# Fitting a minibinder to a YwqK family antitoxin

A tryptophan, with its broad ring and a nitrogen that can donate a hydrogen bond, sits among tyrosines and charged residues on the strands of our target, a YwqK family antitoxin from an unclassified Flavobterium.

Target sequence: MTPSFKTISLFLGAVFFQSSYGQHLSTASNDSSTDINIQTEVGEVIDGKQNGLWCLYEDHILQRESHYVNGLANGLWIWYYPNGSIETVATYQMGYKKGPQISYFESGKRQSEGNYEGEDRDGIWCDYTATDPSYTQSTYKKGQLHGNYKKYDKNGTLREYGDFKDNKKTGNWTSFDVRGKLVESETFK

The starting minibinder has 67 residues: MTPEEIAKRKEELQEERAKVLAQIGEVKAAMKESKSDEERKELYEKYKKLRNKRDALNPEYLRLAAL

Modelled complex:
């Protein structure tokens, strides 16, 4: 049996949706002709549950592509900047973030990347700067800094490394100058 | 859940969502009026947090709407 699509329009408050049993989320805006805060979410509903690709539009611009299986987030979720460039790509498994996430600056350069386990960053993460190739590599456990940390400058020179335990520096921390020469070493308890 | 409990929870979710949408509107207006790139970037991060809160409400709302 093939799913069917319906389009329903409501007066005042500008609620529009398309579905073969699809769901549309209302906006808070009135029909004052400003078109601010208009949201439209379009996708398929099977047996009362979201399935397949769902597209969210904000102010008529695609903001998010989401995948569902039987009402549960499953697969790639992609957020977009208003200019259409990718903001974030995340991976969901059966309702939870699990696996890779990559975020970008509006310029298209990478902003961060690593893995999630639920609401928490998990494992190795890289965080980049917008204007040059400097970055940090951090290790997370249950959303807290826990493990090795490295900081690289724009020329790829290691400038700092050490370990964290539960968001606090621990053990020996070492820093280097722009030429890679040891500058300082400090031990934390 | 009883029908009355379902109806009450749906109303609570609609109210909570409306508050978040209003806050999003305020942040978007502030970004439009801002003259500083740094301020707009900070406001965009605030928008992302509010967007995540809005989106976290959707699964429960849709589940209850199907009852």
């Amino acid at each position: 049996m093939t799913p069917s699509f319906k389009t329903i329009s409501l007066f005042l408050g500008a609620v529009f949706f398309q579905s073969s049993y699809g769901q549309h989320l209302s906006t808070a805006s009135n029909d004052s002709s400003t078109d601010i805060n208009i949201q439209t979410e379009v996708g398929e509903v099977i047996d009362g549950k979201q399935n397949g690709l769902w597209c969210l539009y904000e102010d008529h611009i695609l903001q998010r592509e989401s995948h569902y299986v039987n009402g549960l987030a499953n697969g790639l979720w992609i957020w977009y900047y208003p200019n259409g460039s990718i903001e974030t790509v995340a991976t969901y498994q059966m309702g939870y973030k699990k696996g890779p996430q990559i975020s970008y600056f509006e310029s298209g350069k990478r902003q961060s990347e690593g893995n999630y386990e639920g609401e928490d960053r998990d494992g190795i993460w890289c965080d980049y700067t917008a204007t040059d190739p400097s970055y940090t590599q951090s290790t997370y456990k249950k959303g807290q800094l826990h493990g090795n940390y490295k900081k690289y400058d724009k020329n790829g020179t290691l400038r700092e490394y050490g370990d964290f335990k539960d968001n606090k520096k621990t053990g020996n921390w070492t820093s280097f100058d722009v030429r890679g020469k040891l500058v300082e070493s400090e031990t934390f308890k | 859940m009883t029908p009355e409990e379902i109806a009450k929870r749906k109303e609570e979710l609609q109210e909570e969502r409306a508050k978040v949408l209003a806050q999003i509107g305020e942040v978007k207006a502030a970004m439009k009026e801002s003259k500083s790139d740094e301020e707009r970037k900070e406001l965009y991060e605030k928008y992302k947090k509010l967007r995540n809160k809005r989106d976290a409400l959707n699964p429960e709302y849709l589940r209850l709407a199907a009852l």

Every structure and outcome here comes from computer prediction, and none has been measured experimentally. A script picks the changes, and each mutant is built from and compared with the current lead, the best design so far.

## R51L

Problem: The starting design has no reliable pose, so its R51, on helix 2, has no known partners. What does leucine do there?

Solution: The mutant is inferior by the score, and the starting design stays. It too lacks a reliable pose, so contacts offer no explanation.

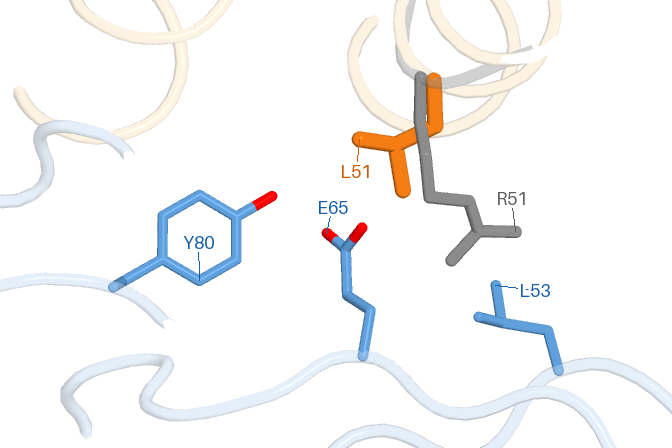
R51L near target L53, E65 and Y80, with the old binder laid onto the new pose (old side chain gray, new orange, target blue). Here and below, any dashes link polar atoms that lie close in one sampled model; only those that persist from model to model count as bonds in the text.

## K10L, L21M and P59L

Problem: With no contacts yet to go on, how do K10L and L21M on helix 1 fare together with P59L on helix 2?

Solution: The calculation strongly favors the trio, which becomes the current lead. A pose emerges in which binder L59 rests against target W77 and Y92, M21 grazes target N37 and Q39, and L10 has no lasting partner. Leucine covering aromatic rings is a plausible gain, as is removing a helix-breaking proline, but no change is tested alone.

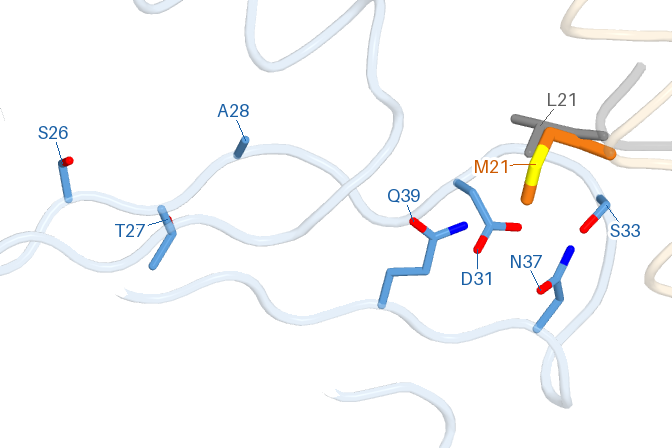
L21M with nearby target residues, including N37 and Q39.

## D55N

Problem: Binder D55, on helix 2, forms a salt bridge with target R64 and a hydrogen bond to target W79. Can asparagine stand in?

Solution: It is far inferior by the score, and the binder can no longer be placed with confidence. Asparagine keeps the size and can still hydrogen bond, so the missing negative charge is the likely cause.

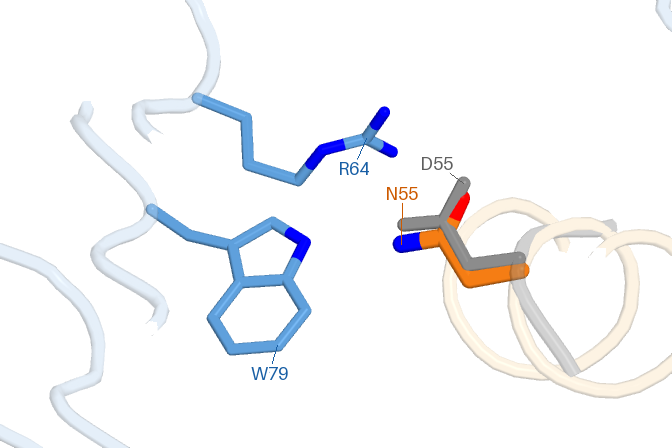
D55N laid onto the earlier pose, beside target R64 and W79.

## R63K

Problem: Late in helix 2, binder R63 lies against target G95 and Y96, hydrogen bonding to the glycine's backbone and to the tyrosine. What happens with lysine?

Solution: The calculation heavily disfavors it, and the pose becomes uncertain. The charge is retained, which suggests that this loop needs arginine's flat tip and multiple hydrogen bond donors.

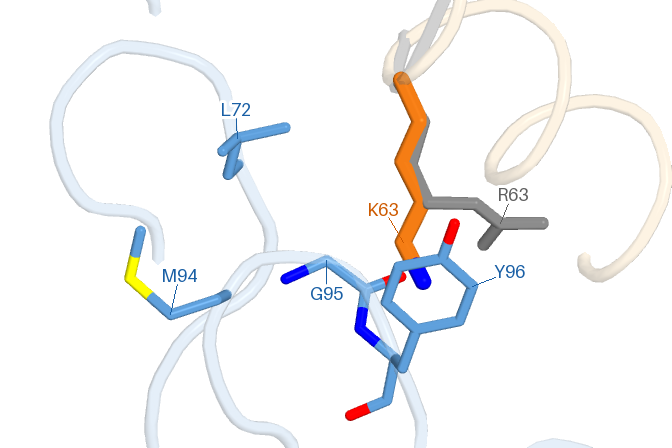
R63K laid onto the earlier pose, near target L72, M94, G95 and Y96.

## R17L, K28N and R51I

Problem: On helix 1, binder R17 touches target F11 and L12, bonding to the F11 backbone. Binder K28 touches target I36, hydrogen bonds to N37 and pairs with E58 and D59. Binder R51 leans on target W79 and pairs with E87. How do leucine, asparagine and isoleucine compare, respectively?

Solution: This mutant is far inferior by the score and has no dependable pose. Losing salt bridges on both helices probably hurts, though the blame cannot be divided.

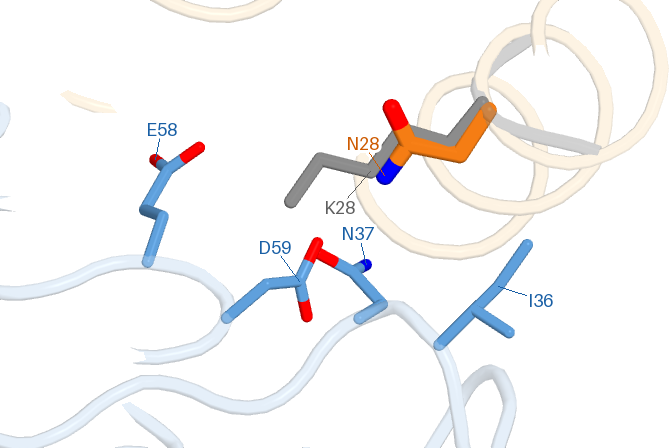
K28N laid onto the earlier pose, with target I36, N37, E58 and D59.

## R17H, A18M and G25A

Problem: Along helix 1, binder R17 holds target F11 and L12, A18 has no regular partner, and G25 brushes target I36 and N37. What follows from R17H, A18M and G25A?

Solution: The combination is disfavored by the calculation. None of the new residues keeps a steady contact, and the pose shifts, with binder R54 gaining a hydrogen bond to target Q39. That bond may not make up for R17's lost contacts, but the changes are not separated.

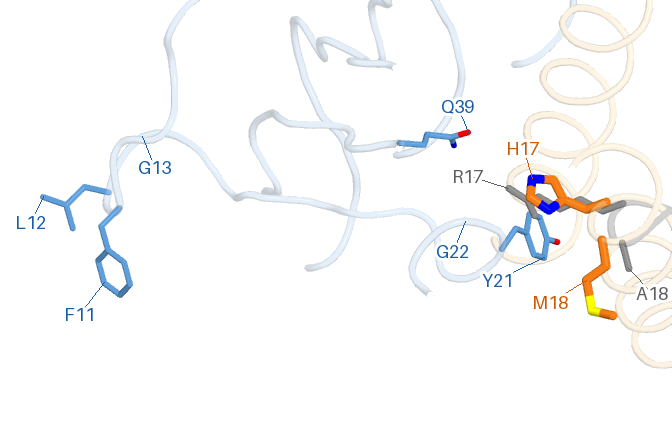
R17H and A18M near target F11, L12, Y21 and Q39.

## R54Y

Problem: Binder R54, on helix 2, pairs with target E58 but sits close to the like charge of target R64. How does an uncharged tyrosine fare?

Solution: By the score it is far inferior, and no trustworthy pose remains. Any relief from repulsion seems outweighed by the lost salt bridge or the ring's bulk.

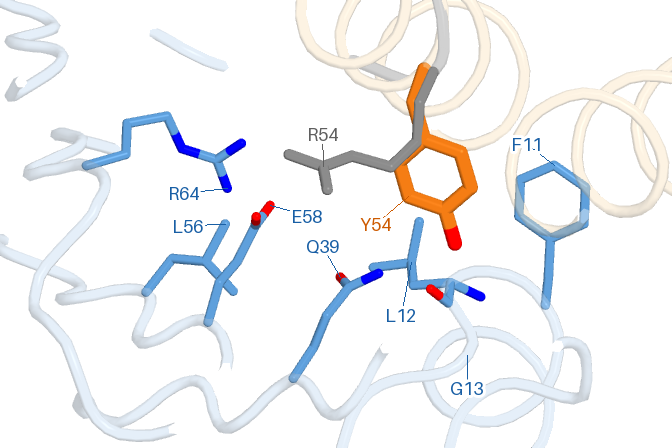
R54Y laid onto the earlier pose, near target Q39, L56, E58 and R64.

## R54K

Problem: What if binder R54, paired with target E58 and near R64, becomes lysine?

Solution: The calculation strongly disfavors this too. K54 only skims target Q39, and the pose shifts. Binder K28 loses its bonds to target N37 and D59, and binder R63 its hydrogen bond to target Y96. Charge alone appears insufficient, and arginine's reach and shape may keep the interface aligned.

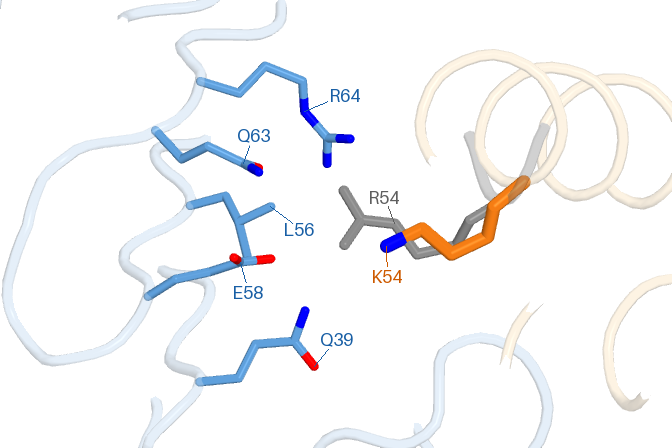
R54K with target Q39, L56, E58, Q63 and R64.

## Y47H

Problem: Binder Y47, on helix 2, hydrogen bonds to target E58. Can histidine take over?

Solution: Histidine proves far inferior by the score, leaving the binder's placement unresolved. It can also donate a hydrogen bond, but is probably too short to reach the glutamate as tyrosine does.

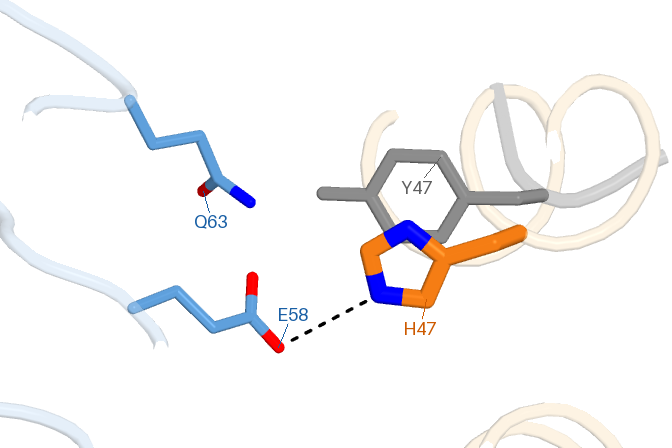
Y47H beside target E58 and Q63.

## Y61M

Problem: Binder Y61, on helix 2, makes no consistent contact with the target. What does methionine do in its place?

Solution: It is sharply disfavored by the calculation. M61 has no steady partner either, and binder R63 stops packing against target G95. The contacts hardly explain so large a drop, though the ring might support the pose indirectly.

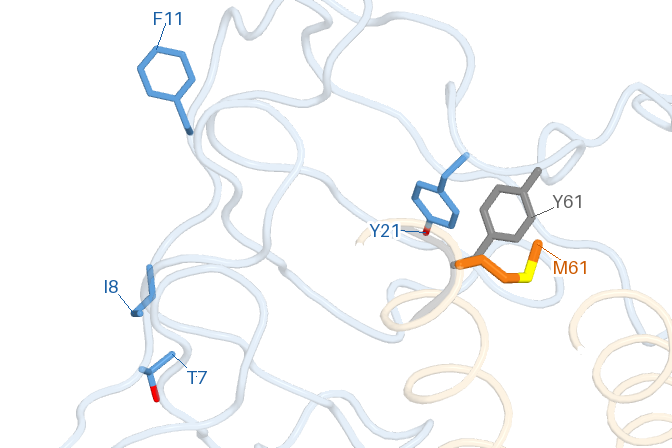
Y61M near target T7, I8, F11 and Y21.

## L62N

Problem: Binder L62, on helix 2, lightly touches target Q50, Y68, G71 and L72. How does asparagine compare?

Solution: The mutant is superior by the score and becomes the current lead. N62 brushes the same residues, so the contacts do not explain the gain. A polar side chain may simply suit a loosely covered position.

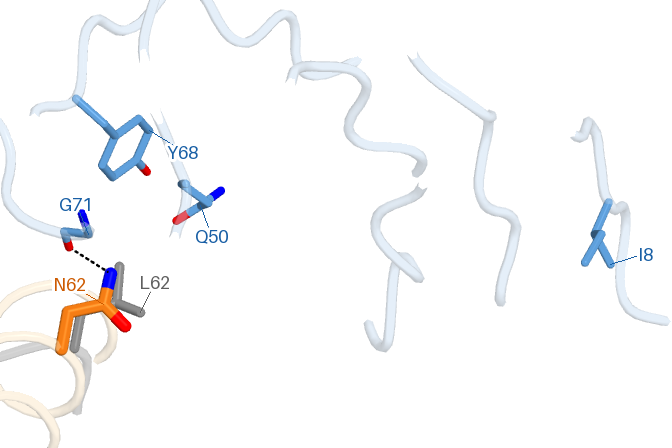
L62N near target I8, Q50, Y68 and G71.

## D55M

Problem: Binder D55 still engages target R64 and W79. With aromatic rings nearby, what does methionine offer?

Solution: The calculation disfavors it by a wide margin and finds no convincing pose. As with asparagine, the charge that pairs with the arginine is gone, and hydrophobic bulk apparently cannot replace it.

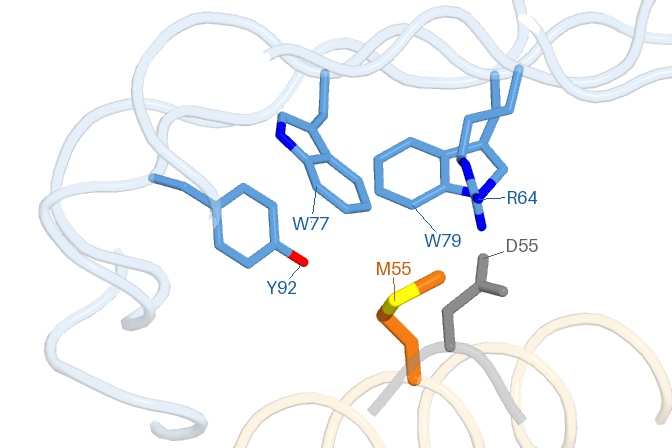
D55M with target R64, W77, W79 and Y92.

## G25D, K28E and R54M

Problem: Binder G25 grazes target N37, K28 pairs with target E58 and D59, and R54 also pairs with target E58. What comes of G25D, K28E and R54M together?

Solution: The result is far inferior by the score, with no settled pose. Two positive charges leave and two negative ones arrive near an acidic patch, which likely turns attraction into repulsion. Each change's share is unknown.

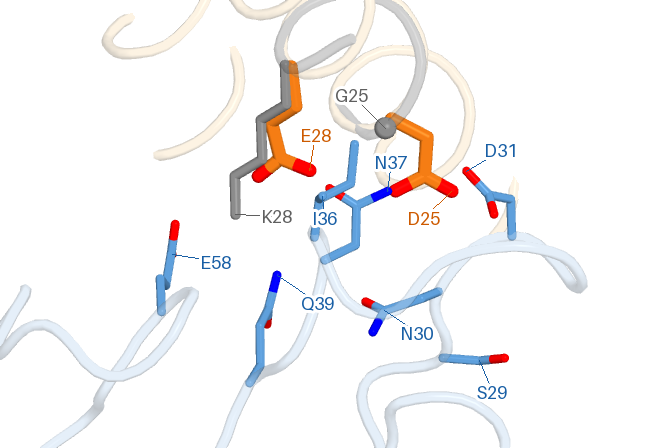
K28E and G25D laid onto the earlier pose, near target D31, I36, N37 and E58.

## K28F

Problem: Binder K28 forms salt bridges with target E58 and D59, with hydrophobic I36 of the target nearby. Does phenylalanine suit this spot?

Solution: Phenylalanine is strongly disfavored by the calculation, and confidence in the pose is lost. Every mutant that replaces this lysine fares similarly, consistent with a need for its positive charge.

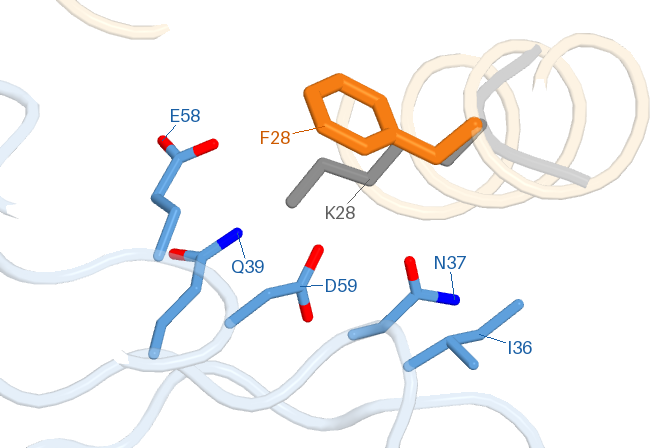
K28F laid onto the earlier pose, with target I36, N37, E58 and D59.

## A29Q

Problem: Binder A29, on helix 1, just reaches target I36. What does the longer glutamine do?

Solution: The two designs are about level by the score, and the current lead keeps alanine. Q29 makes the same glancing contact, so its extra atoms probably face solvent.

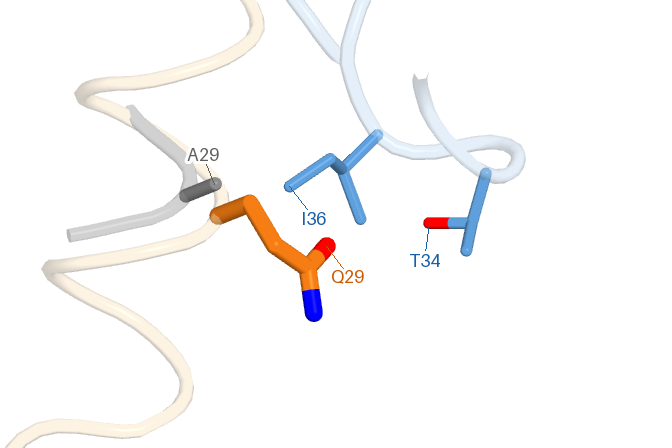
A29Q beside target T34 and I36.

## N58D

Problem: Binder N58, on helix 2, has no stable partner on the target. How does aspartate fare?

Solution: The calculation favors it, and the change joins the current lead. Binder D58 now rests against target Y21, as does binder Q14 on helix 1. The change may help that target loop settle between the helices, though no new salt bridge explains the benefit of the charge.

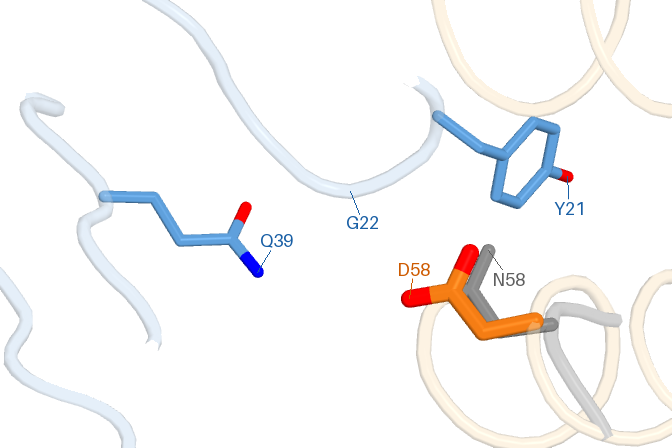
N58D with target Y21, G22 and Q39.

## D55K

Problem: What happens when binder D55, the partner of target R64 and W79, becomes lysine?

Solution: This mutant is far inferior by the score. The binder adopts a different pose, in which K55 has no lasting contact. Repulsion from the arginine is plausible, and all three replacements tried here share the loss of a negative charge.

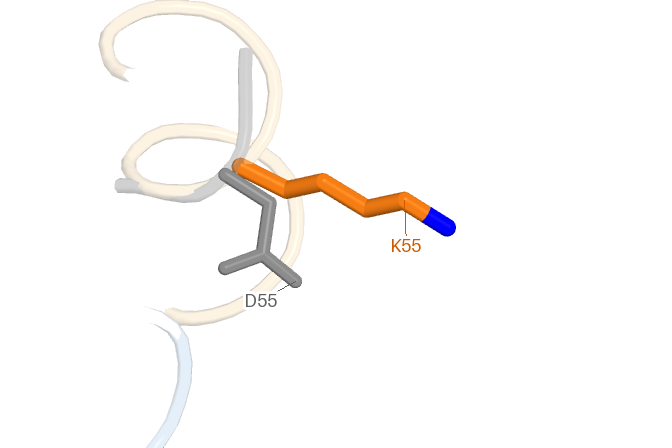
D55K with the old binder laid onto the new pose and no target residue close enough to draw.

## The design with K10L, L21M, N58D, P59L and L62N

The overall best design carries these five changes. It is far superior to the start by the score, and its predicted interface is confident.

Final sequence: MTPEEIAKRLEELQEERAKVMAQIGEVKAAMKESKSDEERKELYEKYKKLRNKRDALDLEYNRLAAL

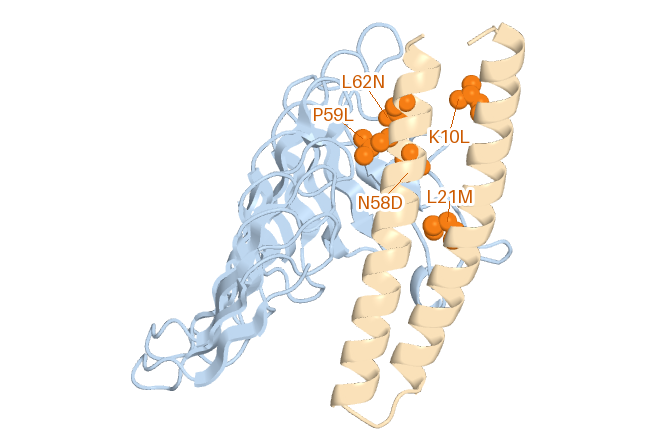
The whole final complex, target pale blue and binder pale orange, with side chains that differ from the start as orange spheres.

## What this target wants

The predictions favor matched charges around an aromatic patch, mostly supplied by helix 2. Binder position 55 prefers aspartate, facing target R64 and W79. Target E58 draws binder K28, Y47 and R54, with the lysine also reaching target D59. Binder R63 holds the target loop at G95 and Y96. Single changes support each of these choices.

Other modelled contacts are less directly tested. Binder L59 covers target W77 and Y92, while binder Y44, K48 and R51 gather at target E87. Binder Q14, R17, D58 and Y61 surround target Y21. Among those, the calculation prefers aspartate to asparagine at 58 and tyrosine to methionine at 61, and it also favors polar asparagine at the lightly touching position 62.

The predictions argue against neutralizing or reversing paired charges, or trading them for hydrophobic bulk. They also warn against seemingly mild swaps at the binder's key contacts: lysine for arginine at 54 or 63, histidine for tyrosine at 47, and asparagine for aspartate at 55.